Interviewer: The surface this nanobody covers is mostly helical, with hydrophobic side chains set among charged ones. It belongs to a bacterial homolog of PhoU, the phosphate-specific transport system accessory protein.

The target: MKKASEIGHTVKAFDEDLGGLRALICEMGGLTEIALTSTLEALIHSNKELAAQIVEKDKEIDALEIEAERVAMRIISLRAPLADDLRDVIAAMKISGILERMADYAKNIAKRVPILQNMVSIHPVPVLPVMGEMVSEMVRNVLDAYAARDPKKALHVAEYDMEVDGLYNNLFRILLTYMMEDSGRISTCIHLMFIAKNLERIGDHATNIAEMVYFAATGKQMPERTRGKDLLASEGS

The starting nanobody: EVQLVESGGGVVQPGGSLRLSCVASRITVSSRSMAWYRQTPGNQRDWLATIYRLGITLYADSVKGRFTVSRDNAKNTVYLQMNSLRPEDTALYYCRDGFGEYWGQGTLVTVSS

How are replacements judged?

Designer: Structures and outcomes alike are computed, so every ranking reflects a predicted interface and no measured affinity. Each trial is compared with the parent, the best design so far. Numbering runs sequentially along each chain, without an antibody scheme.

Interviewer: Take R53->T in CDR2. The arginine forms a salt bridge with target E33 and lies against target R140, a like charge.

Designer: It ranks lower, and no reliable pose emerges. The salt bridge probably outweighs any repulsion.

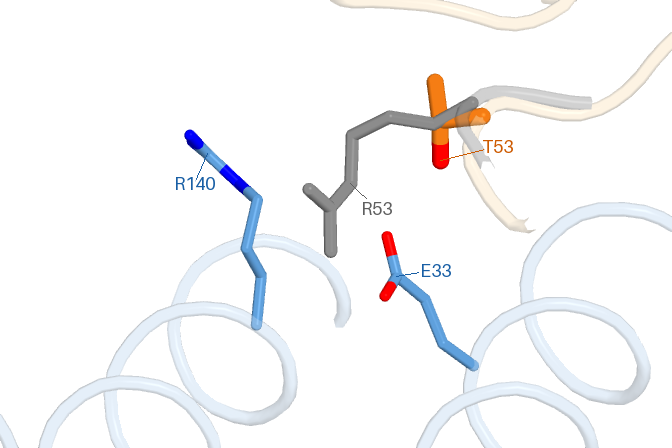
R53->T overlaid on the parent's pose near target E33 and R140, with the old side chain gray, the new orange and the target blue. Only one of the repeated predictions is pictured each time, with dashes for its possible hydrogen bonds; only those that persist from model to model count as bonds in the text.

Interviewer: What about Y52->L + I56->L? Both CDR2 residues touch target I34; the tyrosine also meets target S38 and hydrogen-bonds to E41.

Designer: Computed binding goes down, leaving the pose uncertain. Leucine cannot make that hydrogen bond, though either replacement could be responsible.

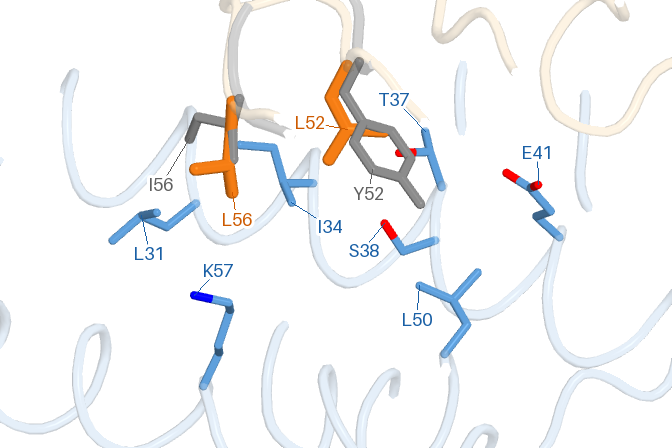
Y52->L + I56->L beside target I34, S38 and E41.

Interviewer: In CDR3, binder R96 rests against target H45 and hydrogen-bonds to it. What does R96->L do?

Designer: It is predicted to bind much more tightly and becomes the parent. Leucine keeps the contact without the hydrogen bond. It may cover the histidine ring while avoiding the cost of partly burying a charge.

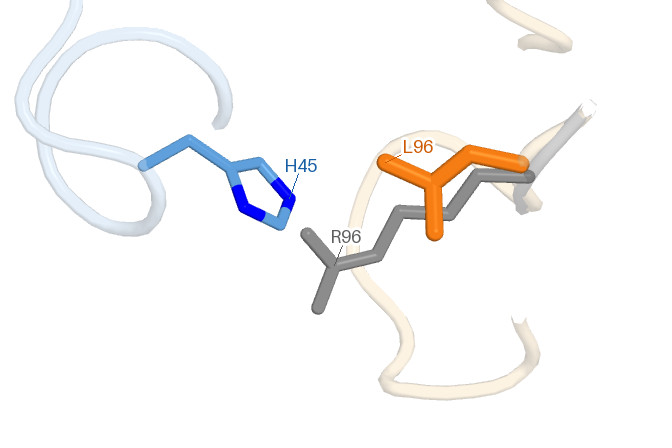
R96->L beside target H45.

Interviewer: And Y52->F, at the tyrosine that touches target I34 and S38 and bonds to E41?

Designer: It ranks far lower, with no dependable placement. Only the hydroxyl is removed, which suggests that its hydrogen bond to the glutamate matters.

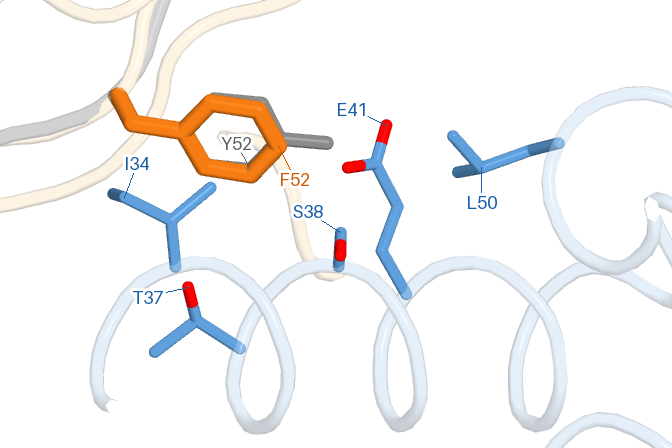
Y52->F overlaid on the parent's pose near target I34, S38 and E41.

Interviewer: How does L58->N fare? That CDR2 leucine lies against target K57.

Designer: Computed binding goes down. The asparagine hydrogen-bonds to target Q53, binder Y37 bonds to target E41, and binder W103 meets target H45. However, binder Y52 and G98 lose their hydrogen bonds, and binder T50 its packing against target E41. The rearrangement seems to cost more than it returns.

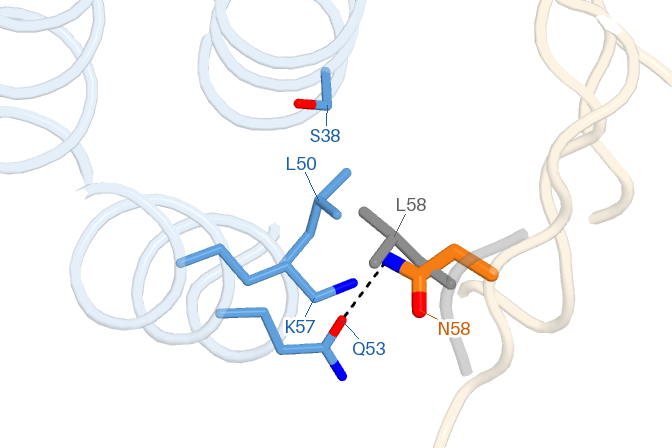
L58->N near target Q53 and K57.

Interviewer: Consider R32->S + Y52->F. The CDR1 arginine has no consistent contact here, while the tyrosine bonds to target E41.

Designer: The pair is predicted to bind much more weakly, and its pose is unresolved. Y52->F alone causes a large drop, so this says little about the serine.

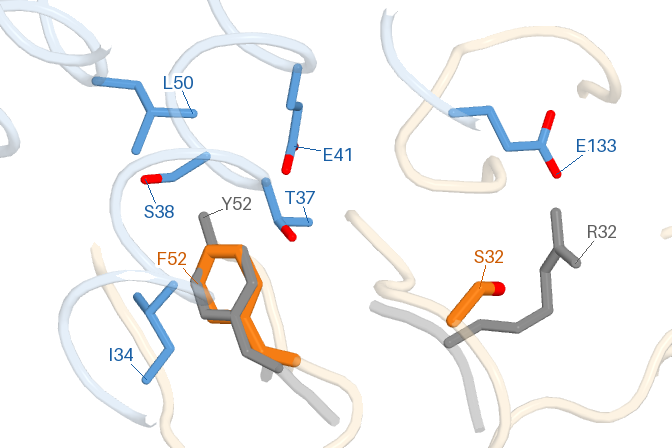
R32->S + Y52->F with target I34, E41 and E133.

Interviewer: What happens with F99->L? The CDR3 ring spans target T37, L40, I44, E133 and S136.

Designer: It ranks higher and is carried forward. Leucine contacts target L40, E41 and I44, while binder Y52 gains contact with target T37. The smaller side chain may fit this hydrophobic patch more comfortably.

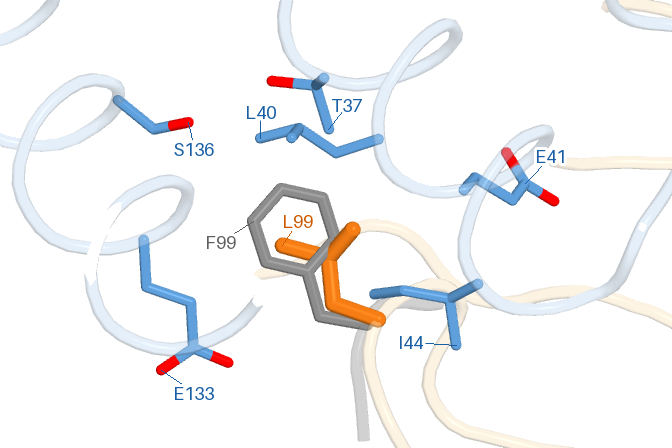
F99->L among target L40, E41, I44 and E133.

Interviewer: And I56->V + Y59->F in CDR2? The isoleucine touches target I34, and the tyrosine has a backbone hydrogen bond with target Q53.

Designer: Computed binding goes up, making this the parent. Both contacts persist, so they do not explain the gain, and neither replacement can be credited alone.

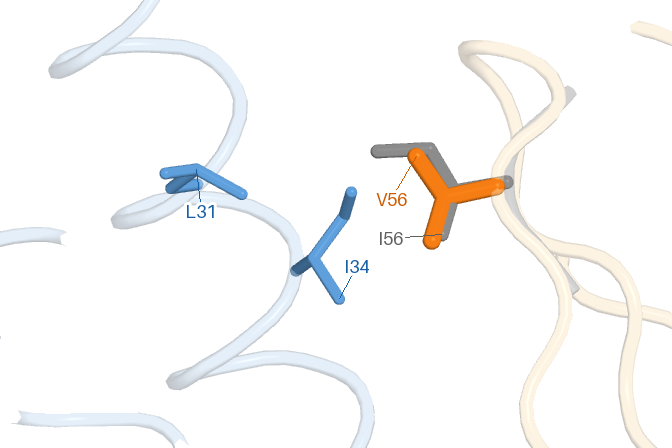
I56->V beside target L31 and I34.

Interviewer: In this parent, binder R32 forms a salt bridge with target E133. What about R32->P?

Designer: It ranks far lower. Proline only grazes target T37. Losing the charge pair is a likely cause, and proline may also distort CDR1.

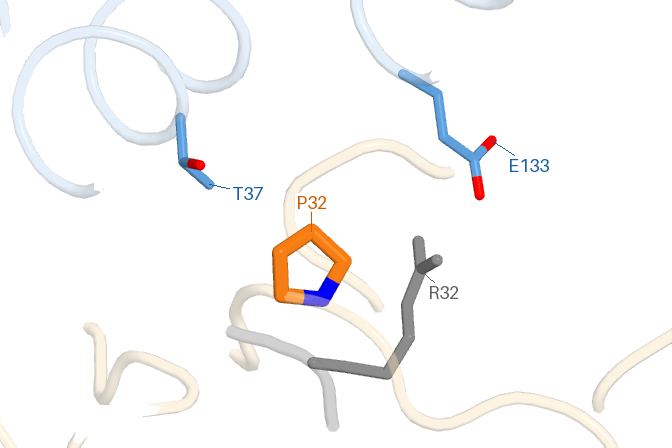
R32->P near target T37 and E133.

Interviewer: How about S33->L + G98->R? The CDR1 serine brushes target T37, and the CDR3 glycine has a backbone hydrogen bond with target H45.

Designer: Computed binding goes down sharply, without a credible pose. Both replacements add bulk, so crowding at either site is plausible.

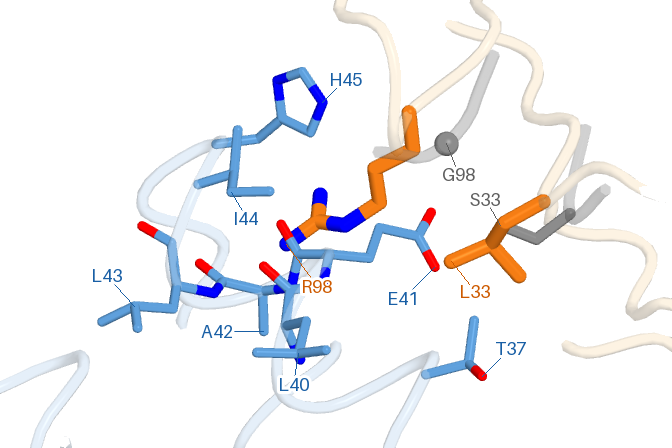
S33->L + G98->R overlaid on the parent's pose near target T37, E41 and H45.

Interviewer: Take T50->I + F59->M in CDR2. The threonine touches and hydrogen-bonds to target E41; the phenylalanine has the backbone bond with target Q53.

Designer: This variant ranks far lower and cannot be placed reliably. I suspect the lost threonine hydroxyl, since methionine could keep a backbone bond, but the two effects are not separated.

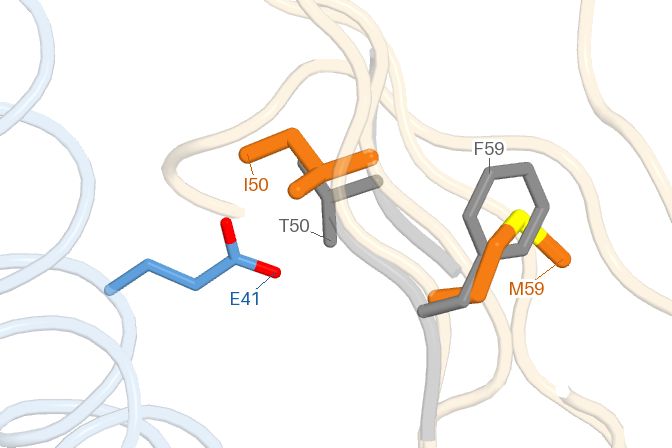
T50->I + F59->M with target E41.

Interviewer: What does L99->N do, where leucine meets target L40, E41 and I44?

Designer: It is predicted to bind much more weakly, with no clear pose. Asparagine is similar in size but polar, so this patch probably needs a hydrophobic partner.

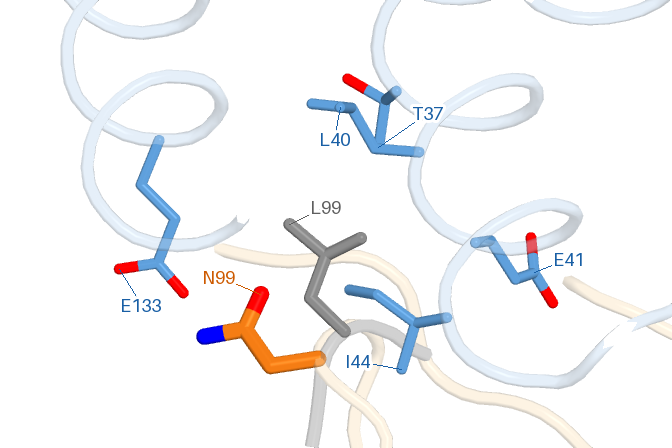
L99->N overlaid on the parent's pose near target L40, E41 and I44.

Interviewer: And R53->Y, at the arginine paired with target E33 and close to R140?

Designer: Computed binding goes down steeply, and the placement is uncertain. Both threonine and tyrosine rank below arginine here, which points to the value of its positive charge.

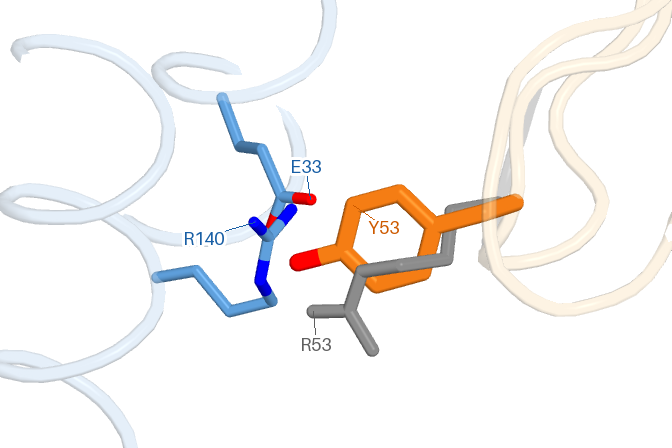
R53->Y overlaid on the parent's pose near target E33 and R140.

Interviewer: What of G98->Q, at the glycine with the backbone bond to target H45?

Designer: It ranks far lower, with no trustworthy pose. There may be no room for a side chain, or the loop may need a backbone shape that glycine adopts most easily.

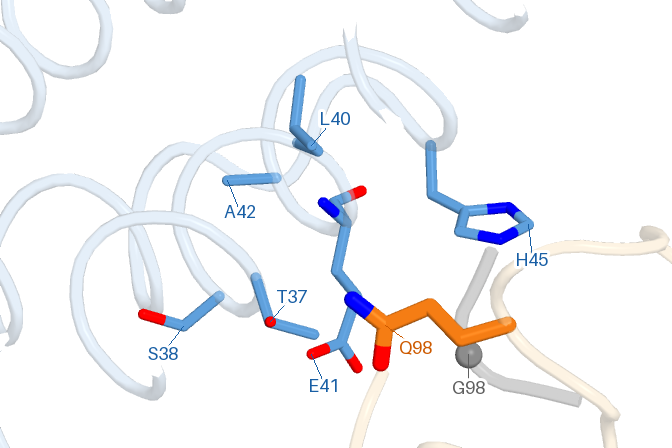
G98->Q overlaid on the parent's pose near target E41, A42 and H45.

Interviewer: How does L99->F compare, restoring the ring where leucine touches target L40, E41 and I44?

Designer: It is predicted to bind more weakly. Phenylalanine keeps those contacts and adds target T37, E133 and S136. This agrees with the earlier swap: fit apparently matters more here than reach.

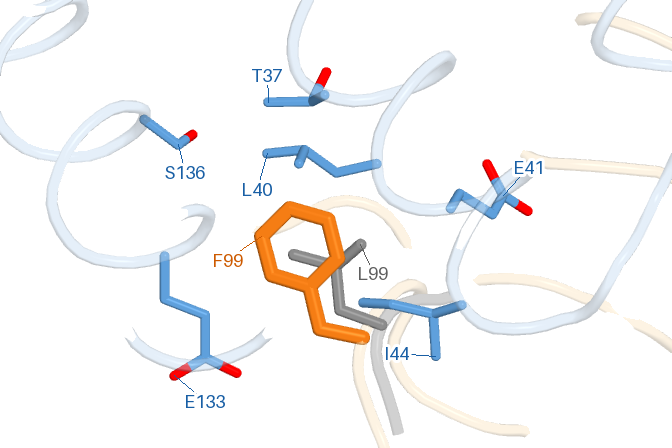
L99->F among target T37, L40, E41, I44, E133 and S136.

Interviewer: Which design ranks highest overall?

Designer: The one carrying I56->V + Y59->F + R96->L + F99->L. It ranks far higher than the start, and its interface is predicted with confidence.

Its sequence: EVQLVESGGGVVQPGGSLRLSCVASRITVSSRSMAWYRQTPGNQRDWLATIYRLGVTLFADSVKGRFTVSRDNAKNTVYLQMNSLRPEDTALYYCLDGLGEYWGQGTLVTVSS

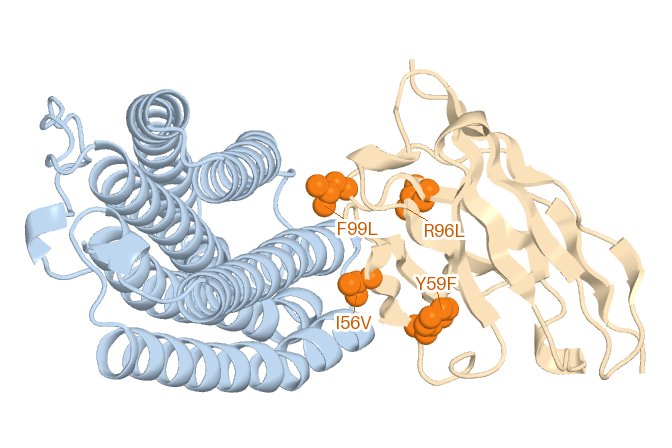
The whole final complex, with the target pale blue, the binder pale orange and side chains that differ from the start as orange spheres.

Interviewer: What does this target want from a binder?

Designer: The predictions favor moderately sized hydrophobic side chains in CDR3: binder L96 against target H45, and binder L99 against target L40 and I44, with glycine kept at binder position 98. They also favor polar partners for the target's glutamates: the hydroxyls of binder T50 and Y52 for target E41, binder R53 for target E33, and binder R32 for target E133. The case for Y52 is firmer than for T50, which changes only in a pair. Binder L58 is preferred to asparagine beside target K57, and binder V56 and F59 are favored together.

The predictions argue against removing those hydroxyls or charges, adding bulk at binder position 98, or putting a polar amide or an aromatic ring at binder position 99.